The starting design is an antibody Fv modelled against a RusA family crossover junction endodeoxyribonuclease from Acetobacterium wieringae. All structures and binding changes here are computed predictions, with nothing measured in the lab.

Target: MSDSIRFSIPGPPMGKGQTRLSKGGFDFTPEHILDYENRVKNVCIEKCQQRQANYGGQVAVDITAFYAIPSSCSEKKQAEIRNGARPVKKPDLDNIAKIILDALNHVAWQDDKQVVCMVLTKKYAAVPCVSVGVHYLE

Starting design: VH: QVQLKESGPGLVAPSQSLSITCTVSGLSLTDYAWNWVRQPPGKGLEWLGMIFVYEFPIYNSTLKSRLSISKDNSKSQIFLKMNSLQTIDDARYYCVRGDLVTLLMEYWGQGTLVTVSA VL: QAVVTQESALTTSPGETVTLTCRSSTGAVTAGNYANWVQEKPDHLFTGLIGAISNRNPGVPARFSGSLIGDKAALTITGAQTEDEAIYFCALFSNNELVFGGGTKLTVL

Predicted starting complex, target first:
């Protein structure tokens, strides 16, 4: 049985898209992205108190992004959500995966090239968050 | 045939801690918002908090410093801990299964009475 | 923390339509407040009626409906029955927490 950890990042799902250049031509990450990445790191560190045996080995990751229901949505949209409709909205799953994987380098694993399998899911929930499972393989 | 049953100490000394266990039968804990609600004698309802997804609790802001909500999915149990009890905390404490999307308070336990004795 | 306000008491008769309201101190009630309605009958019998403004719990009679009316959440009982005599609590989600109102005692004469 593989060793694994699971944790949740409070707040709306966030994505990391294209690199932006600063006024001086240097790459930078906007402050709000850095803040979110630090939150992901801290939640993971609090959950994982010791380095996993497979820290440098193969890992599988699952990510479920829970999106809040819009505060002003139609009765039709609300009914669709009650019946299991998934969020068709930004941020995109690939961008969510990027911010999570970047944040977990040298935290949950050495380098995200170790991620050999990934499952990404969007769901609605009243309280938004992102659930992350890290599964250490052989 | 979902059943929720709260199990608590009944009587707690002032300034001591309360621990209540909600045992769920007939289903797994996943995909729900598990709430704790209390009702002081002769008064209305007060929401204490909920545990959402994997170990993701949220709390009544006026009580947050004294509360801890957790769960054990393998035992189908949800836990409430409250510190520094006073007589104002006399109430019947309820475990409530909530819908993850609508927050509908679908199923209520029978409640367990807690009295803070001098 | 928000203050949630309900009528303290209302009286109706069998067969009549009655509407209970729920107001927030923070402003107009919206879909983002996930208005909940809970019924309390004697000996601490609680039934969740409505969640997210209008979503009826399975098994709750169709005469119970939830809506937004003006700035408030509303619970409407269309064709009230004597067994509907109860206390009705509203709860609103605001600032990452649920807050209950003081409850409305509905009397059905």
């Amino acid at each position: 049985m593989s060793d694994s950890i699971r944790f949740s990042i409070p707040g709306p799902p966030m994505g990391k898209g294209q690199t932006r250049l600063s006024k001086g031509g240097f790459d930078f990450t906007p402050e709000h992205i850095l803040d979110y990445e630090n939150r992901v790191k801290n939640v993971c560190i609090e959950k994982c108190q010791q380095r996993q045996a497979n820290y440098g080995g193969q890992v599988a990751v699952d990510i479920t992004a829970f999106y809040a229901i819009p505060s002003s949505c139609s009765e039709k949209k609300q009914a669709e959500i009650r019946n299991g409709a998934r969020p068709v909205k930004k941020p995109d799953l690939d961008n969510i995966a990027k911010i999570i994987l970047d944040a977990l380098n040298h935290v949950a694993w050495q380098d995200d090239k170790q991620v050999v399998c990934m499952v990404l899911t969007k769901k609605y929930a009243a309280v938004p968050c992102v659930s992350v499972g890290v599964h250490y393989l052989e | 045939q979902v059943q929720l049953k709260e199990s608590g100490p009944g009587l707690v000394a002032p300034s001591q801690s309360l621990s209540i266990t909600c045992t769920v039968s007939g289903l797994s804990l996943t995909d729900y918002a598990w709430n704790w609600v209390r009702q002081p004698p002769g008064k209305g309802l007060e929401w204490l908090g909920m545990i959402f997804v994997y170990e993701f609790p949220i709390y009544n802001s006026t009580l947050k410093s004294r509360l801890s909500i957790s769960k054990d999915n393998s035992k189908s149990q949800i836990f409430l801990k409250m510190n520094s009890l006073q007589t104002i905390d006399d109430a019947r404490y309820y475990c409530v299964r909530g819908d993850l999307v609508t927050l509908l308070m679908e199923y209520w336990g029978q409640g367990t009475l807690v009295t803070v004795s001098a | 923390q928000a203050v949630v306000t309900q009528e303290s008491a209302l009286t109706t008769s069998p067969g009549e339509t009655v509407t209970l309201t729920c107001r927030s101190s923070t402003g107009a009630v919206t879909a983002g407040n996930y208005a909940n309605w809970v019924q309390e009958k004697p000996d601490h019998l609680f039934t969740g009626l409505i969640g997210a403004i209008s979503n009826r719990n399975p098994g709750v009679p169709a005469r119970f409906s939830g809506s937004l009316i003006g700035d408030k959440a509303a619970l409407t009982i269309t064709g009230a029955q004597t067994e509907d005599e109860a206390i009705y609590f509203c709860a609103l989600f605001s600032n990452n927490e649920l807050v209950f109102g003081g409850g409305t005692k509905l009397t059905v004469l």

Numbering runs sequentially along each chain. Heavy-chain CDR-H2 lies across the target's strands: its F52 meets target V127, V53 meets target F66, Y54 rests on target R6 and S131, E55 pairs with target K47, and F56 covers target S8, P10, V127 and C129. In CDR-H3, heavy-chain L100 sits against target F66 and A125 and shares a backbone hydrogen bond with target A126. Light-chain A31, Y34 and N55 hydrogen-bond to target S71, I69 and R82, respectively. This is the first baseline.

## Design 1

Combining heavy-chain F52R, V53N and L100F gives a design that ranks far lower. The model cannot place it reliably, so there are no new contacts to read. Putting charged and polar groups against hydrophobic target V127 and F66 may be costly, as may enlarging the leucine, but these effects cannot be separated.

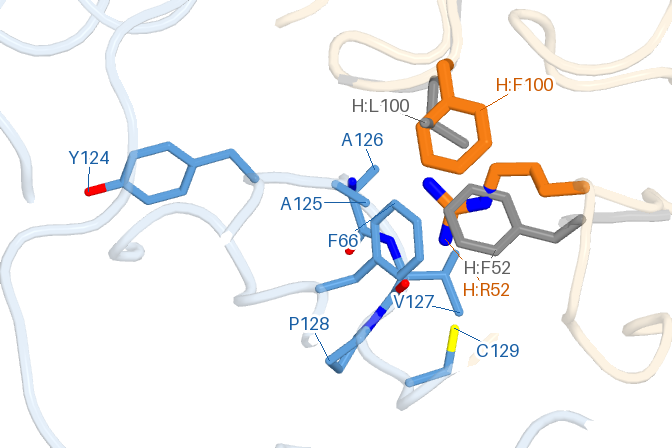
Heavy-chain L100F and F52R laid onto the baseline pose near target F66 and V127, with old side chains gray, new ones orange and target residues blue. Dashes in these pictures mark polar contacts in a single prediction; the text goes by what most predictions agree on, which may be fewer bonds.

## Design 2

Heavy-chain M105F has an essentially neutral predicted effect. Neither side chain at this CDR-H3 position touches the target consistently. Elsewhere, light-chain N55 gains a hydrogen bond to target Q78 while light-chain A31 loses its bond to target S71. The baseline stays.

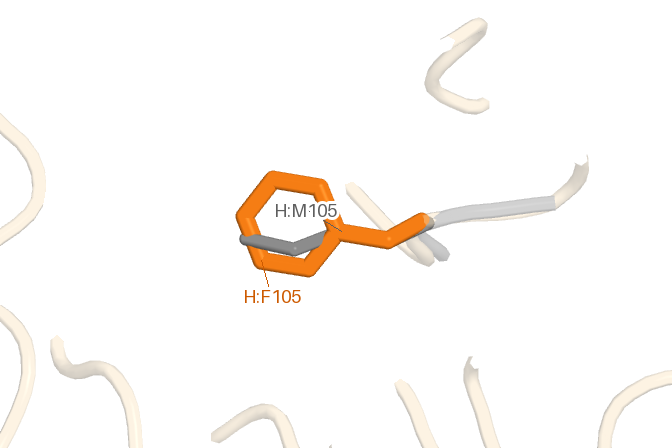
Heavy-chain M105F, with no target residue close enough to draw.

## Design 3

With heavy-chain F52L, I58W and L100W, the Fv is much less likely to bind, by the model, and no dependable pose emerges. In the baseline, the first two positions face target V127 and the third lies against target F66 and A125. All three stay hydrophobic, so I suspect shape: two tryptophans may be more than this surface accommodates.

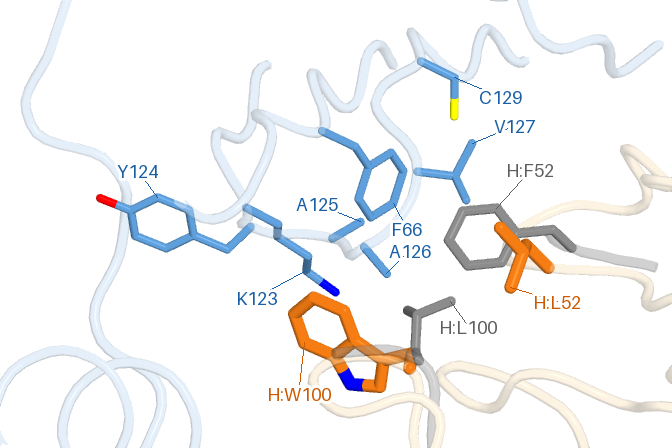
Heavy-chain L100W and F52L beside target F66, A125 and V127.

## Design 4

Heavy-chain Y54W with light-chain Y34I and S54T makes a poorer predicted binder. The tryptophan stays on target R6 and hydrogen-bonds to target S131, and the threonine remains peripheral. Light-chain I34 still reaches target A126 but lacks the tyrosine's packing and hydrogen bond with target I69, a plausible but unisolated cause.

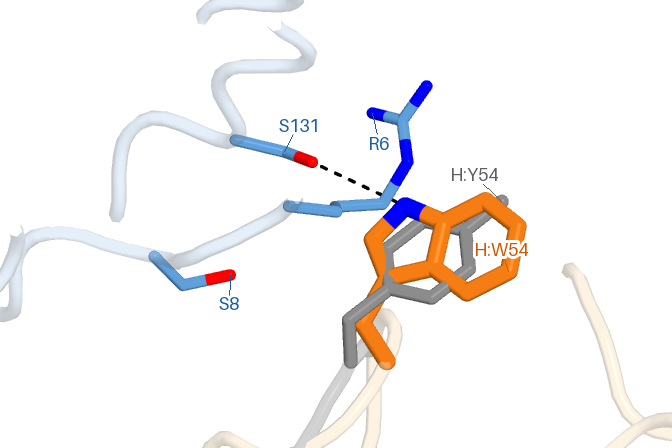
Heavy-chain Y54W with target R6, S8 and S131.

## Design 5

Heavy-chain T102L and L103P plus light-chain T30L leave the ranking about level. Heavy-chain L102 now leans on target R82, which also gains a salt bridge from heavy-chain D99, and the proline keeps the contact with target A126. The backbone bond to that alanine shifts from heavy-chain L100 to V101, while the light chain loses its bond to target S71. Gains and losses seem to cancel, and nothing is kept.

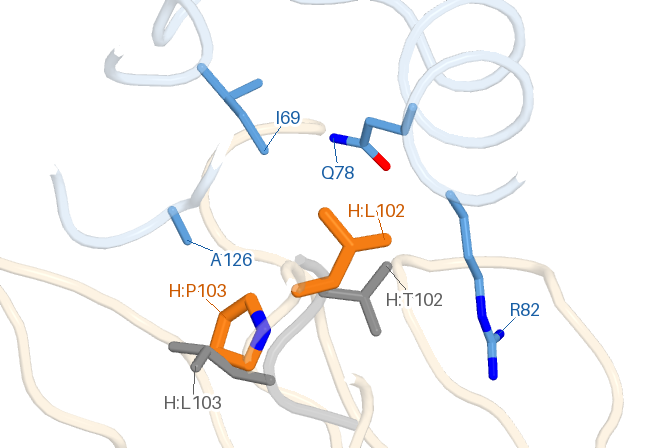
Heavy-chain T102L and L103P near target R82 and A126.

## Design 6

The design with heavy-chain F52P and I58L and light-chain A31T ranks higher. The proline still contacts target V127, and the leucine now settles against that valine, which isoleucine only grazed. The threonine hydrogen-bonds to the backbone of target S71, and light-chain N55 adds a bond to target Q78. Snugger packing around the valine may help, though no single substitution can take the credit. All three enter the baseline.

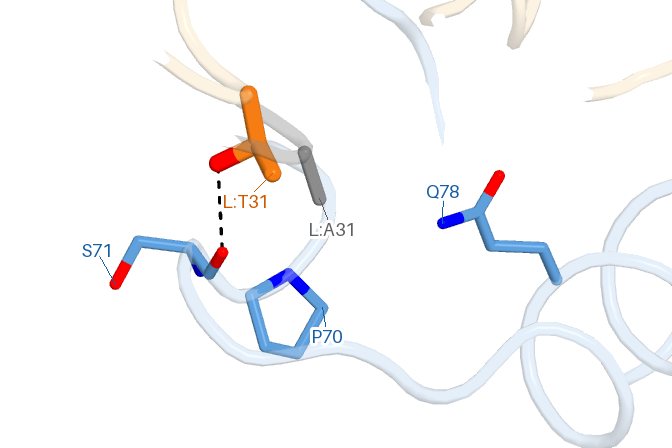
Light-chain A31T with target P70, S71 and Q78.

## Design 7

For heavy-chain V101R, the predicted effect is strongly negative. The baseline valine nestles among target I69, I81 and Y124. Arginine reaches the backbone of target I81 and R82 with hydrogen bonds but leaves I69, and the salt bridge from heavy-chain D31 to target K123 disappears. The new bonds probably cannot pay for putting a long, charged side chain in a hydrophobic pocket.

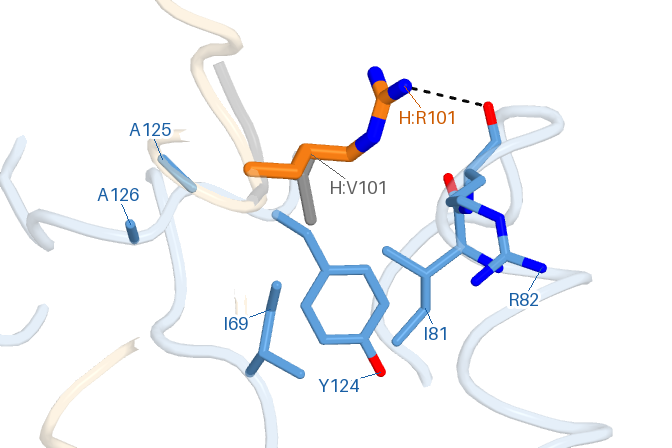
Heavy-chain V101R among target I69, I81, R82 and Y124.

## Design 8

Heavy-chain P52I and F56W with light-chain N55Y rank about the same as the baseline, which stays. Both heavy-chain positions retain their partners, so the larger ring reaches nothing new. The tyrosine trades a hydrogen bond to target Q78 for packing against target R82, while heavy-chain V101 slips off target I81 and Y124.

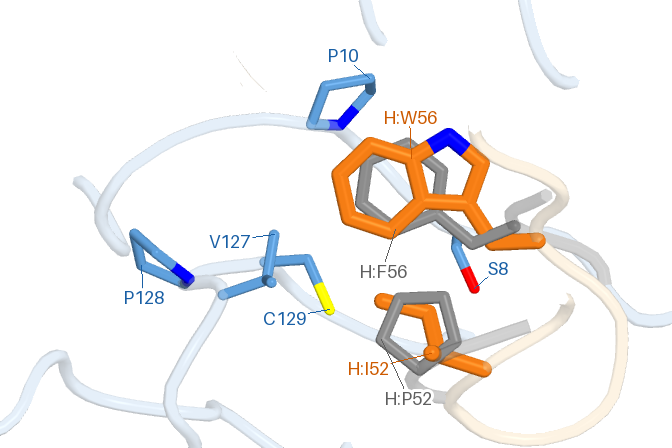
Heavy-chain F56W and P52I by target S8, P10, V127 and C129.

## Design 9

Heavy-chain L100E and V101L together with light-chain N55I give a far poorer predicted binder. Glutamate keeps the backbone bond to target A126 but loses the packing against target F66 and A125. Heavy-chain L101 misses target I81, and light-chain I55 moves from target Q78 to R82. Heavy-chain P52 and V53 also let go of target V127 and F66. A charge on this nonpolar patch is my main suspect.

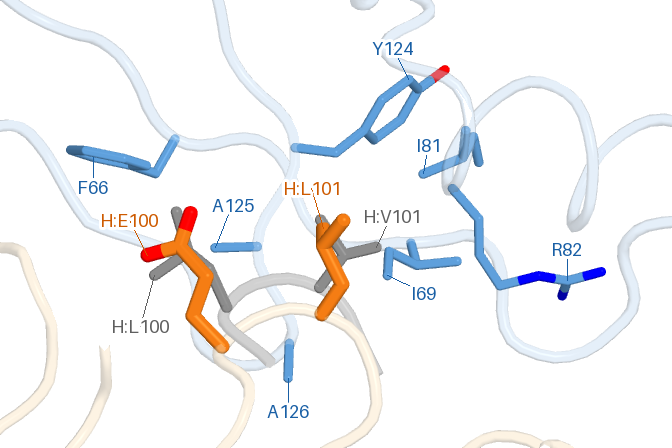
Heavy-chain V101L and L100E near target F66, I69, I81 and A125.

## Design 10

Light-chain A52T ranks lower. Both alanine and threonine only brush target Q78, so the direct contacts do not explain it. The effect may be indirect, since heavy-chain Y54 loses target S131 and heavy-chain V101 loses target I81.

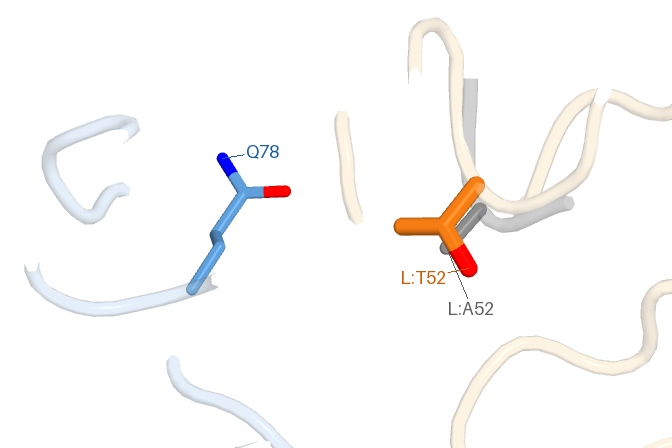
Light-chain A52T beside target Q78.

## Design 11

Heavy-chain V53L and T102E with light-chain N55Y make binding much less likely, by the model. The placement is too uncertain to interpret. The tyrosine was tolerated in design 8, which points toward the heavy chain: leucine may crowd target F66 and C129 where valine fitted, or glutamate may be unsuitable despite nearby target R82.

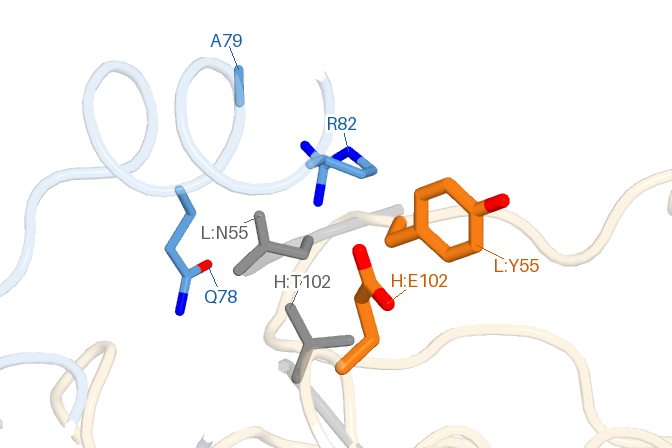
Light-chain N55Y and heavy-chain T102E near target Q78, A79 and R82.

## Design 12

Heavy-chain V101I makes little predicted difference and is not kept. Isoleucine holds target I69 and I81, though not Y124, consistent with a pocket that accepts branched hydrophobics. The salt bridge from heavy-chain D31 to target K123 goes here too, so its loss alone is unlikely to explain design 7.

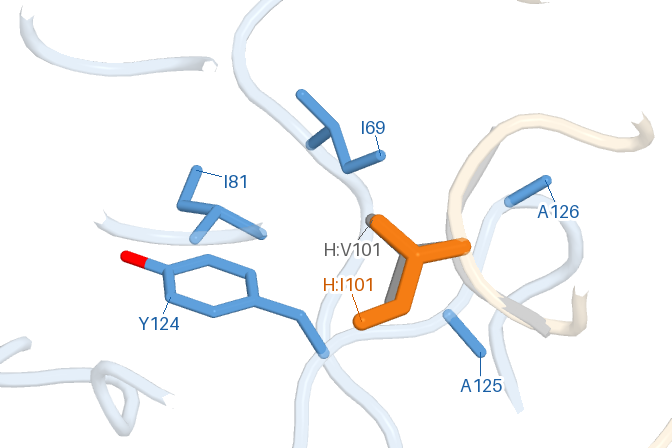
Heavy-chain V101I among target I69, I81 and Y124.

## Design 13

On its own, light-chain Y34I has a negative predicted effect. Contact with target A126 survives, but the hydrogen bond that tyrosine makes to its backbone in this baseline is gone. Together with design 4, this suggests that the ring's reach or its hydroxyl is useful.

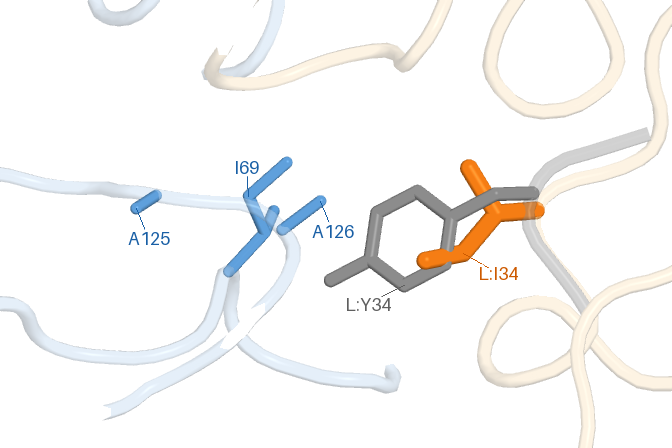
Light-chain Y34I with target I69, A125 and A126.

## Design 14

Heavy-chain L100E and V101L, now with light-chain N55V, rank far lower. The glutamate retains target A125 and A126 but loses F66, the leucine keeps only target Y124, and the valine lies against target R82. CDR-H2 loosens as in design 9. The repeat implicates the heavy-chain pair without separating its members.

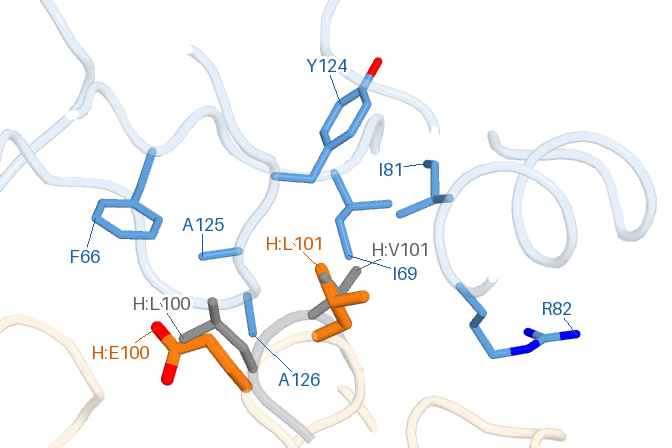
Heavy-chain V101L and L100E by target F66, Y124, A125 and A126.

## Design 15

Light-chain N55Y alone is about as likely to bind as the baseline, by the model. Packing against target R82 replaces the hydrogen bond to target Q78, and heavy-chain V101 loses target Y124. This helix apparently accepts either kind of contact, and the asparagine stays.

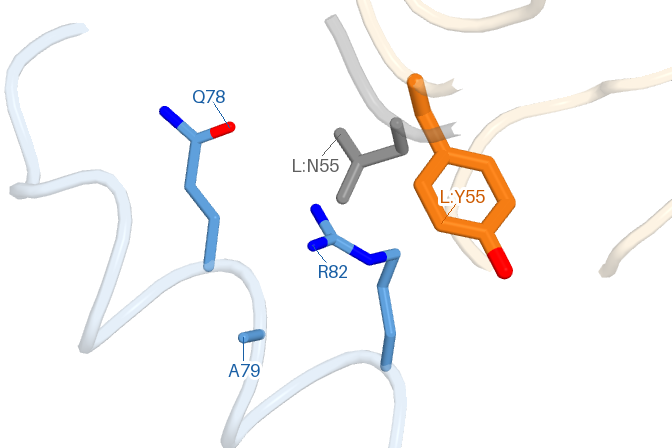
Light-chain N55Y next to target Q78, A79 and R82.

## Design 16

Heavy-chain Y54E yields a better predicted binder and joins the baseline. Tyrosine simply rested on target R6 and S131. Glutamate still lies along the arginine, now forming a salt bridge with it, and adds a backbone hydrogen bond to target S8. These polar gains seem to outweigh losing target S131 and the contact between heavy-chain P52 and target V127.

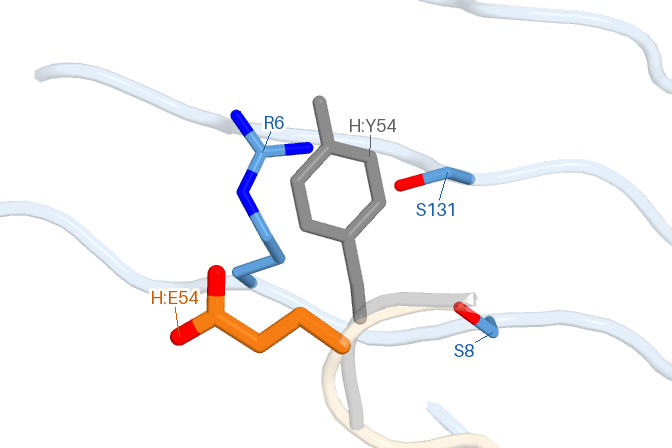
Heavy-chain Y54E with target R6, S8 and S131.

## Design 17

Heavy-chain F56M and L58R with light-chain Y34N have a strongly negative predicted effect and are dropped. The model finds no trustworthy arrangement. The substitutions remove the ring covering target P10 and its neighbors, put a charge beside target V127, and shorten the side chain against target A126. Any of these could contribute.

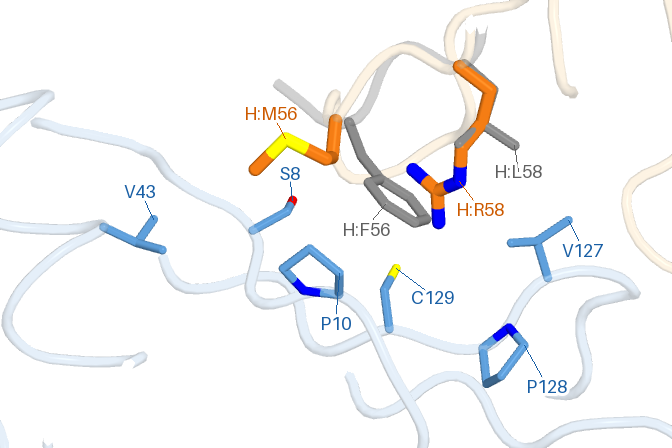
Heavy-chain F56M and L58R laid onto the baseline pose near target S8, P10, V127 and C129.

## What the predictions favor

The overall best is design 16, carrying heavy-chain F52P, Y54E and I58L and light-chain A31T. It ranks far higher than the start, with a moderately confident predicted interface.

Final design: VH: QVQLKESGPGLVAPSQSLSITCTVSGLSLTDYAWNWVRQPPGKGLEWLGMIPVEEFPLYNSTLKSRLSISKDNSKSQIFLKMNSLQTIDDARYYCVRGDLVTLLMEYWGQGTLVTVSA VL: QAVVTQESALTTSPGETVTLTCRSSTGAVTTGNYANWVQEKPDHLFTGLIGAISNRNPGVPARFSGSLIGDKAALTITGAQTEDEAIYFCALFSNNELVFGGGTKLTVL

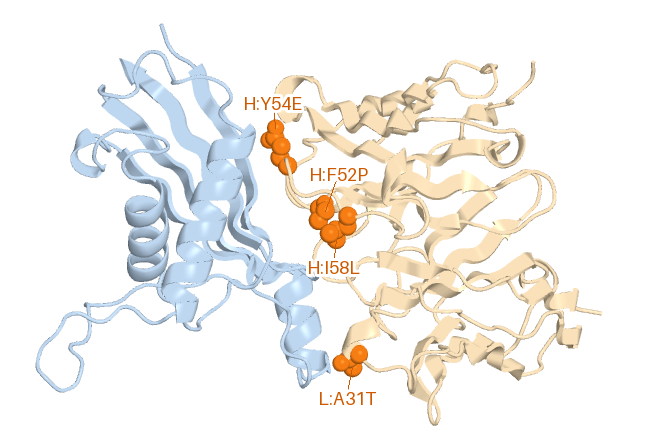
The whole final complex, with the target pale blue, the binder pale orange and side chains that differ from the start as orange spheres.

The predictions favor a closely fitted hydrophobic center. That means heavy-chain L100 and V53 against target F66, a backbone bond to target A126, and valine or isoleucine at heavy-chain 101 beside target I69 and I81. An aromatic at heavy-chain 56 covers the strands, while heavy-chain L58 and light-chain F93 meet target V127.

Around that center, they favor acids facing the target's basic residues: heavy-chain E54, E55 and D31 pair with target R6, K47 and K123, though only the first is tested by substitution. On the light chain, tyrosine is preferred at 34 and alanine at 52, while 55 accepts asparagine or tyrosine.

They disfavor arginine at heavy-chain 101. With less certainty, because those substitutions come in groups, they also argue against charge or large aromatics at heavy-chain 100 and charged side chains facing target V127.